Let's begin with the surface this binder covered. The target was an acylphosphatase from Tephritidae, and the patch combined two helical stretches with neighbouring loops, mixing hydrophobic side chains with polar and charged ones.

Here is the target: MSVELPKPRVKKVELYACEFEISARVPRELFNQFLENEINELGIRGWAQEIDDGCIKGRLEGEISKMDKLKAVLRNSPQFGSKIIGTVFGELRKIQKYTGIKFEIIC

And here is the starting design, a helical minibinder of 83 residues: PSERVKDIMHELFVAHFYNPGGMLKPLKEVMKKYGVSKKEMKKIIKEQRKRDKEILKLGGSKAYKKLNKDFHNTLEKVVEEVN

Predicted starting complex, target first:
């Protein structure tokens, strides 16, 4: 084993993926625009699909710190907080790279 | 804030999202629906703007912050037009 001084570290970004569901009682166009804007601003990528009963289900890819910020935004949103009735974030899985270039809601 | 205040603000925010230039009618309708006087509505708007600013310091997209700012600017102007 060689004993060397630590090399200068290049910033390393660890990426994770998880499934998610959000249930909200907010008009669909407004909520979709809000969600796309918040997720994309954080640099999180992925997709979601609307399903029955005001539920959106999909997949997120990004840094854990950004996913934590998204959870806080959903919990604390001034105009949506009491109208987001449930959020579920699945098990995080480490990934090597993003699979797309943005987050979008698919019809 | 109470559930009543949250509902009032949500309904106004939705109305603003779809028609920001036509808020007088929806404001009057919400005030009638919830039994809110002009004086009480002005107090609610002022208090909720302060609360929103504190929450948005902790997070929120630039787009959402702008939408929230425009919403509150509109409400403060329009509530003065209520008789």
């Amino acid at each position: 084993m060689s004993v060397e001084l630590p090399k200068p570290r290049v910033k390393k970004v660890e990426l994770y993926a998880c499934e998610f569901e959000i249930s909200a009682r907010v008009p669909r166009e407004l909520f979709n625009q809000f969600l796309e804007n918040e997720i994309n601003e954080l640099g999180i990528r992925g997709w979601a699909q609307e399903i029955d009963d005001g539920c959106i289900k999909g997949r997120l890819e990004g840094e854990i710190s950004k996913m934590d910020k998204l959870k806080a935004v959903l919990r604390n949103s001034p105009q949506f907080g009491s109208k987001i009735i449930g959020t579920v974030f699945g098990e995080l899985r480490k990934i090597q790279k993003y699979t797309g270039i943005k987050f979008e809601i698919i019809c | 804030p109470s559930e009543r205040v949250k509902d009032i603000m949500h309904e106004l925010f939705v109305a603003h999202f779809y028609n920001p230039g036509g808020m007088l009618k929806p404001l009057k309708e919400v005030m009638k629906k919830y039994g809110v006087s002009k004086k009480e509505m002005k107090k609610i708007i002022k208090e909720q703007r302060k609360r929103d600013k504190e929450i948005l310091k902790l997070g929120g997209s630039k787009a959402y912050k702008k939408l929230n700012k425009d919403f509150h600017n509109t409400l403060e102007k329009v509530v003065e037009e209520v008789n």

Nothing was measured in a lab: every structure and outcome was computed. Each mutant was made from the best design so far, which I'll call the working design, and compared with it.

## Mutant 1: F17M

We open with F17M, a large predicted regression from the starting design. In the binder's first helix, Phe17 had rested against the target's Glu29, Leu30 and Gln33. With methionine, the binder could not be placed reliably, which suggests that a flexible chain was a poor stand-in for the flat ring. Phe17 stayed.

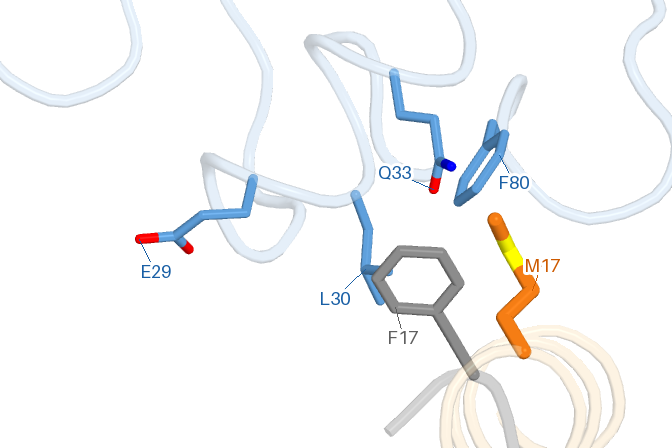
F17M is shown with the old side chain in gray, the new one in orange, and target residues Glu29, Leu30, Gln33 and Phe80 in blue. These views use one predicted model apiece and draw its polar contacts as dashes; the description keeps to bonds found in a majority of the models.

## Mutant 2: Y18I

The Y18I mutant lost a great deal of predicted affinity. Tyr18, next along that helix, had lain against the target's Pro27, and isoleucine left no trustworthy binding arrangement. Aromatic rings often stack well on proline, something a branched side chain probably could not reproduce. The substitution was dropped.

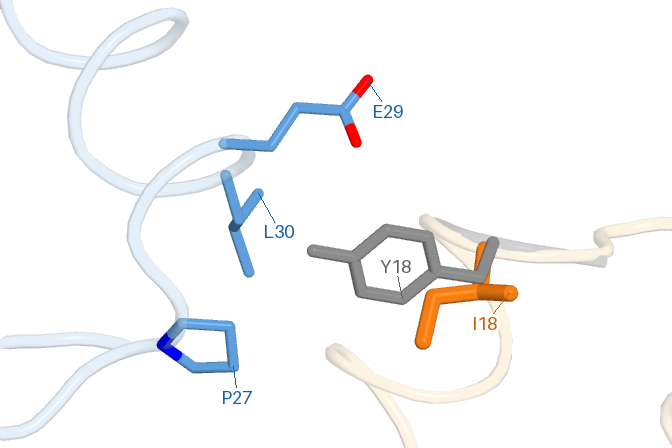
Y18I is laid onto the earlier design's pose, beside target residues Pro27, Glu29 and Leu30.

## Mutant 3: K62A

Put simply, K62A was predicted to make the binder stick less tightly. Lysine and alanine at this fourth-helix position both just grazed the target's Glu41, and the binder's Asn68 even gained a hydrogen bond to target Gln79. The contacts don't explain the loss, though longer-range attraction between lysine and glutamate might. Lys62 remained.

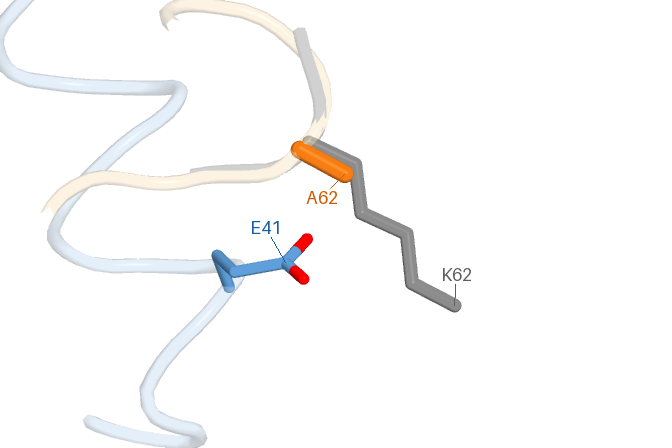
K62A appears beside the target's Glu41.

## Mutant 4: D52N

What D52N did to modelled binding was improve it, and this mutant became the working design. In the third helix, Asp52 had touched the target's Pro78 and hydrogen-bonded to its Gln79; asparagine kept only the proline contact.

Elsewhere, the binder's Asn68 gained a hydrogen bond to Gln79, its Phe71 settled against that same residue, and its Lys62 backbone bonded to target Glu41. The binder's Tyr64 lost its bond to the Gln79 backbone. Burying a charge is costly, so a neutral side chain may have suited this loop better.

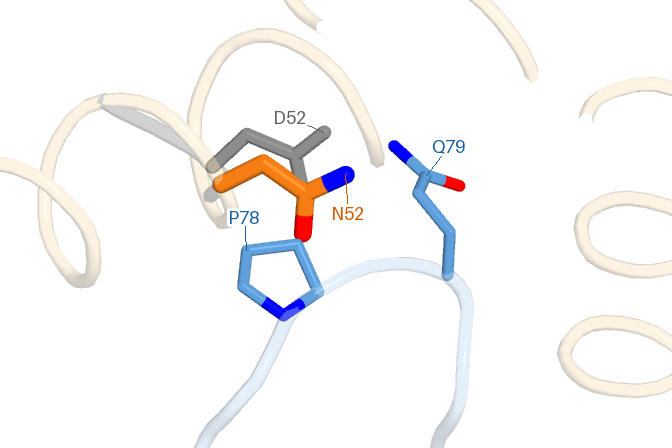
D52N is drawn with the target's Pro78 and Gln79.

## Mutant 5: I55T

With I55T, the binder's predicted hold was essentially unchanged. Threonine met the target's Asn76 and Pro78 just as isoleucine had, so this third-helix position seemed to tolerate something smaller and more polar. The working design kept Ile55.

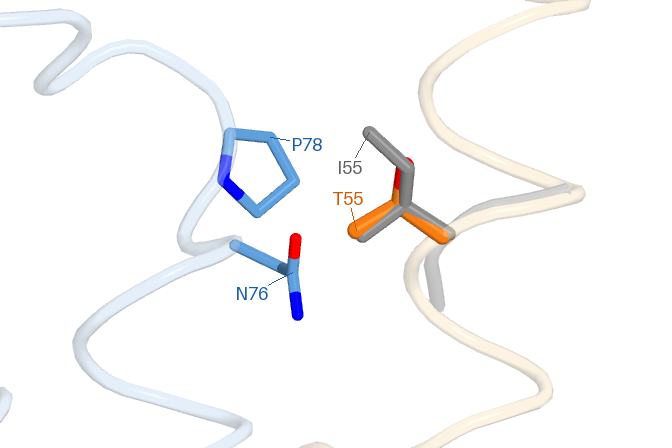
I55T is shown near the target's Asn76 and Pro78.

## Mutant 6: N68S

Next came N68S, a severe computed regression from the working design. Asn68, in the fourth helix, had hydrogen-bonded to the target's Gln79, and with serine no dependable complex emerged. Serine can form hydrogen bonds too, but it may have been too short to make this one. Asn68 was retained.

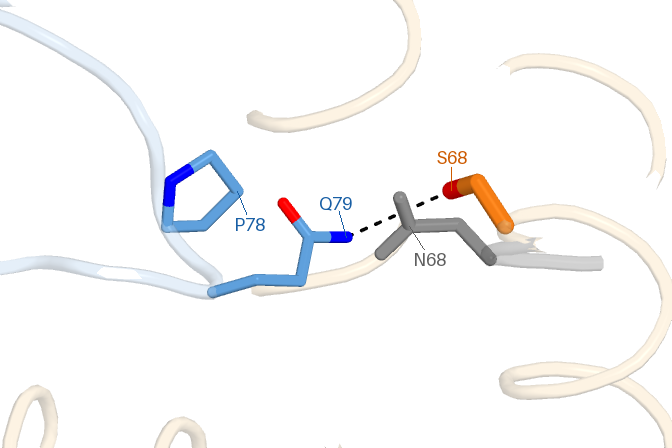
N68S appears with the target's Pro78 and Gln79.

## Mutant 7: L67V

The L67V mutant lost much of its predicted affinity and was discarded. Leu67, in the fourth helix, had only brushed the target's Leu30. Valine made no lasting target contact, and the binder's Ser61 came away from target Asn37. Those are small changes for so large an effect; perhaps valine, which favors helices less than leucine does, unsettled the binder itself.

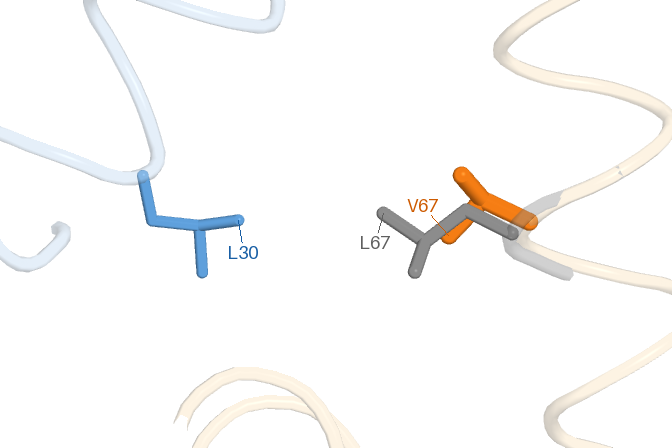
L67V is drawn beside the target's Leu30.

## Mutant 8: F17H

In short, F17H was expected to make the binder stick far less tightly. Where Phe17 had covered the target's Glu29, Leu30 and Gln33, histidine gave no convincing placement of the binder. Methionine had offered hydrophobicity without a ring, and histidine a smaller, polar ring, so the site apparently needed both qualities together. Phe17 stayed again.

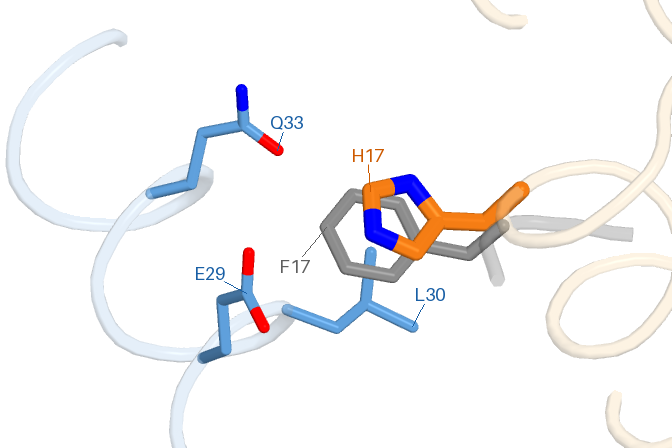
F17H is shown among the target's Glu29, Leu30 and Gln33.

## Mutant 9: G60F

What G60F did to predicted binding was strengthen it, and it joined D52N in the working design. Gly60, in the loop before the binder's fourth helix, had scarcely reached the target's Glu38, Glu41 and Val73. Phenylalanine nestled against target Phe34, Val73, Ser77 and Pro78. Covering that largely hydrophobic patch probably outweighed losing the hydrogen bond from the binder's Lys62 backbone to Glu41.

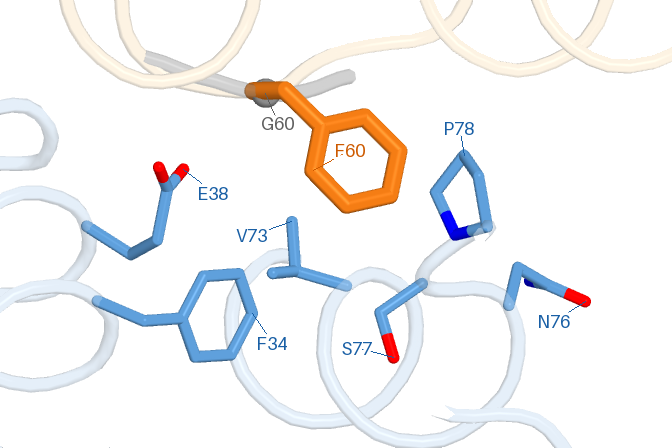
G60F appears with the target's Phe34, Glu38, Val73, Asn76, Ser77 and Pro78.

## Mutant 10: D7Y

With D7Y, the modelled hold on the target loosened. Asp7, in the first helix, had formed a salt bridge with the target's Lys83. Tyrosine still leaned on that lysine, but packing alone seemingly could not replace the pairing of opposite charges. Asp7 was kept.

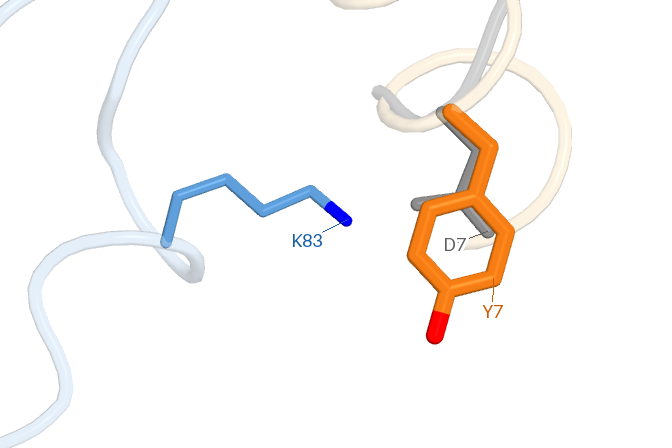
D7Y is drawn next to the target's Lys83.

## Mutant 11: H10F

Then came H10F, a predicted improvement on the working design, and it was carried forward. In the first helix, His10 had contacted the target's Val26 and Lys83 and hydrogen-bonded to the backbone of its Gln79. Phenylalanine gave up that bond, kept both other contacts and added target Phe80. My reading is that nonpolar packing was worth more here than the hydrogen bond.

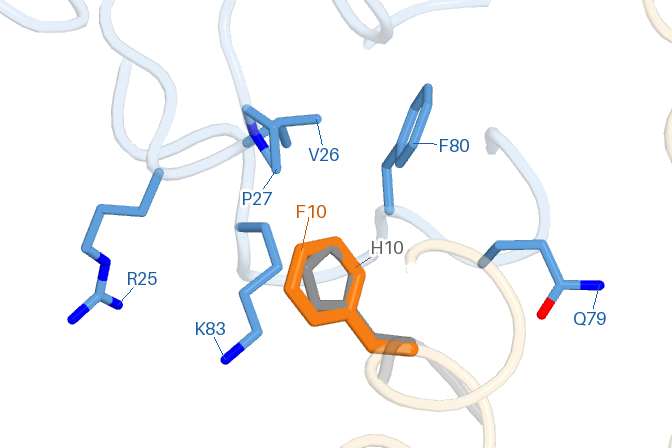
H10F is shown with the target's Arg25, Val26, Pro27, Gln79, Phe80 and Lys83.

## Mutant 12: L67F

The L67F mutant lost computed affinity. Like leucine, phenylalanine only skimmed the target's Leu30. Meanwhile, binder Ser61 lost its contact with target Asn37, and binder His72 lost a hydrogen bond to target Gln79. Since a smaller and a larger residue both fared worse, Leu67, which stayed, may have been the size that best positioned the fourth helix.

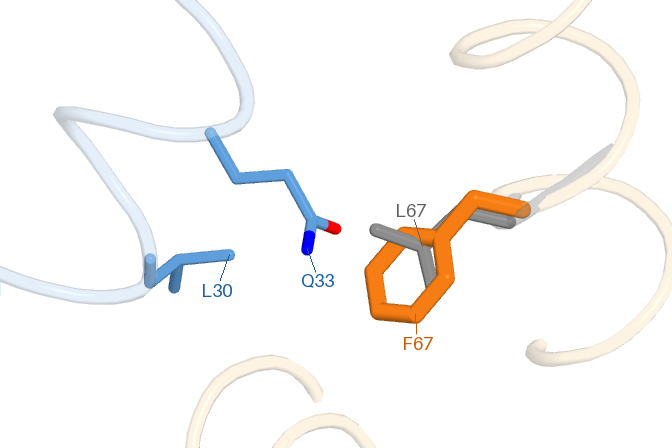
L67F appears near the target's Leu30 and Gln33.

## Mutant 13: S61K

Put plainly, S61K was predicted to make the binder stick much less tightly. From the binder's loop, Ser61 had touched the target's Asn37, Glu38 and Glu41, hydrogen-bonding to Glu38 through both backbone and side chain. Lysine kept the backbone bond and reached target Leu42, but lost the side-chain bond and the Asn37 contact. Binder Phe10 also slipped off target Phe80.

Even beside two glutamates, a small, well-placed hydroxyl apparently mattered more than a positive charge. Ser61 remained.

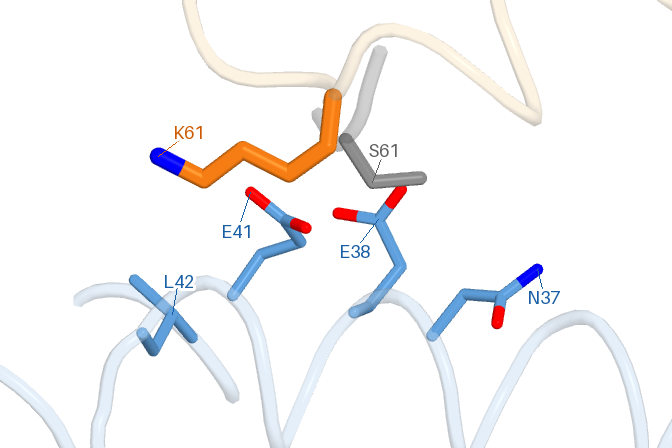
S61K is drawn with the target's Asn37, Glu38, Glu41 and Leu42.

## Mutant 14: M9F

What M9F did to predicted binding was essentially nothing. Both side chains at this first-helix position made only glancing contact with the target's Gln79, so the ring presumably had little to cover. The binder's Tyr64 lost contact with target Phe80 at no evident cost. The substitution was not adopted.

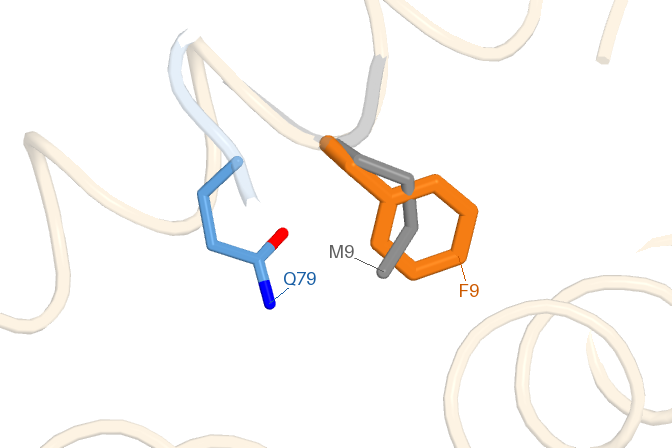
M9F is shown beside the target's Gln79.

## Mutant 15: I55A

With I55A, the computed hold stayed about the same. Alanine kept the contact with target Pro78 but not Asn76, while the binder's Leu58 picked up target Ala72, Val73 and Asn76. Binder Ser61 lost its packing against target Glu38. Leu58 may have compensated, although threonine had already suggested that position 55 was undemanding. The working design did not change.

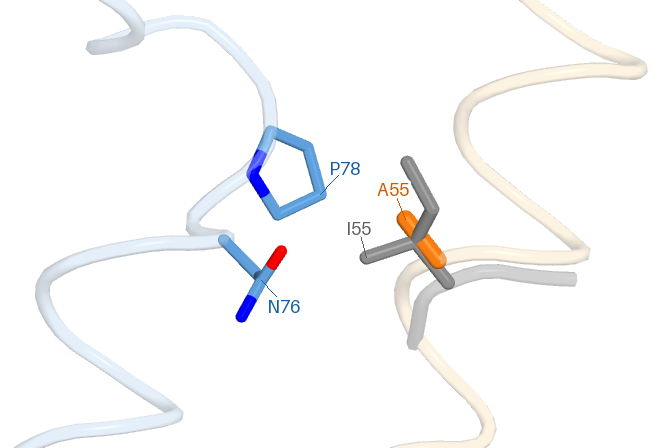
I55A appears with the target's Asn76 and Pro78.

## Mutant 16: Y18F

For Y18F, the prediction was no real change from the working design, which kept Tyr18. Phenylalanine preserved the contact with the target's Pro27 and also met its Glu29. Set beside the isoleucine result, this suggests that the ring mattered and the hydroxyl was dispensable.

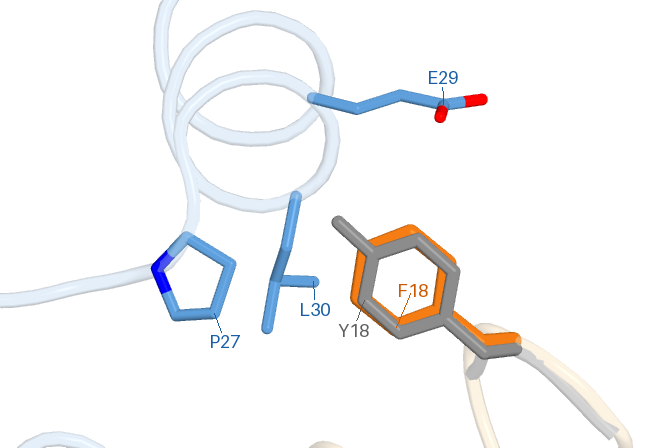
Y18F is drawn near the target's Pro27, Glu29 and Leu30.

## Mutant 17: F60W

The F60W mutant lost predicted affinity. In the working design, Phe60 lay against the target's Glu38, Val73, Ser77 and Pro78. Tryptophan kept all of these and added target Asn76, which binder Ile55 released, while binder Tyr64 gained a hydrogen bond to Ser77. The contacts alone don't account for the decline; possibly the larger ring fitted less comfortably. Phe60 stayed.

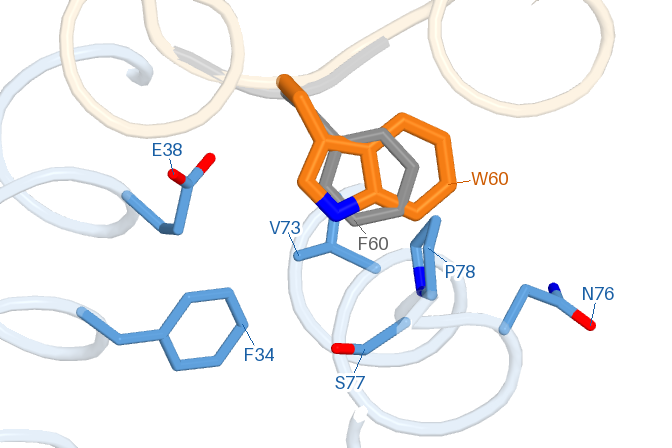
F60W is shown among the target's Phe34, Glu38, Val73, Asn76, Ser77 and Pro78.

## Mutant 18: N52I

Put simply, N52I was expected to leave the binder sticking much as before, and it was not kept. Isoleucine rested on the target's Pro78, as asparagine had. That two such different neutral residues performed alike supports the idea that the earlier gain came from removing aspartate's charge.

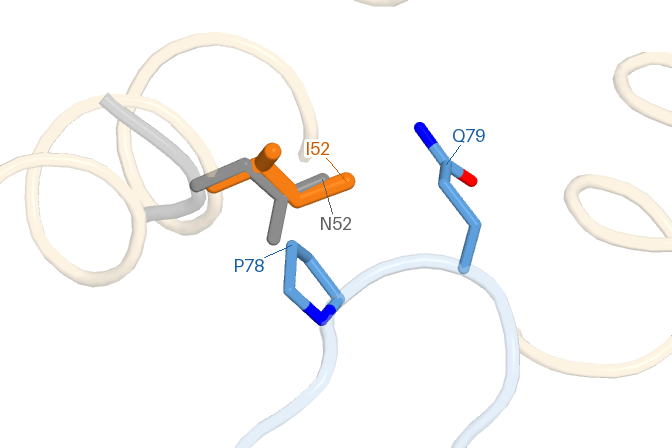
N52I appears beside the target's Pro78 and Gln79.

## The final design

The best design overall carried D52N, G60F and H10F. It was predicted to bind far better than the start, with a confidently modelled interface.

Here is its sequence: PSERVKDIMFELFVAHFYNPGGMLKPLKEVMKKYGVSKKEMKKIIKEQRKRNKEILKLGFSKAYKKLNKDFHNTLEKVVEEVN

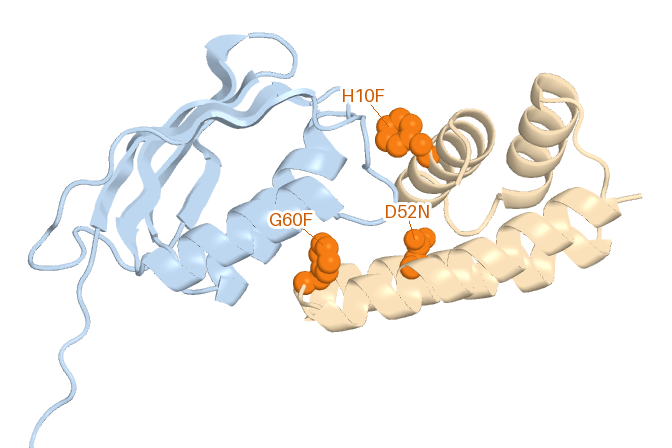
The whole final complex is shown with the target in pale blue, the binder in pale orange, and the side chains that differ from the start as orange spheres.

## What this target wants

So what should you take away? Along the binder's first helix, the predictions favored hydrophobic rings: Phe10 against the target's Val26 and Phe80, Phe17 over its Leu30, and tyrosine or phenylalanine at position 18 on its Pro27. They also favored an acidic Asp7 opposite target Lys83.

In the binder's loop, they favored phenylalanine at position 60, over both glycine and tryptophan, to cover target Val73 and Pro78, and a small serine at 61 to hydrogen-bond with target Glu38. Around the target's Pro78 and Gln79, they favored an uncharged residue at binder position 52 and asparagine at 68. Binder Phe13 and Tyr64 also sat in the interface but were never varied, while positions 9 and 55 tolerated the substitutions tried.

The predictions argued against replacing Phe17, removing the ring at binder position 18, giving up the charges at 7 and 62, lengthening Ser61 or shortening Asn68. They also argued against resizing the binder's Leu67, a reminder that a residue can matter while hardly meeting the target at all.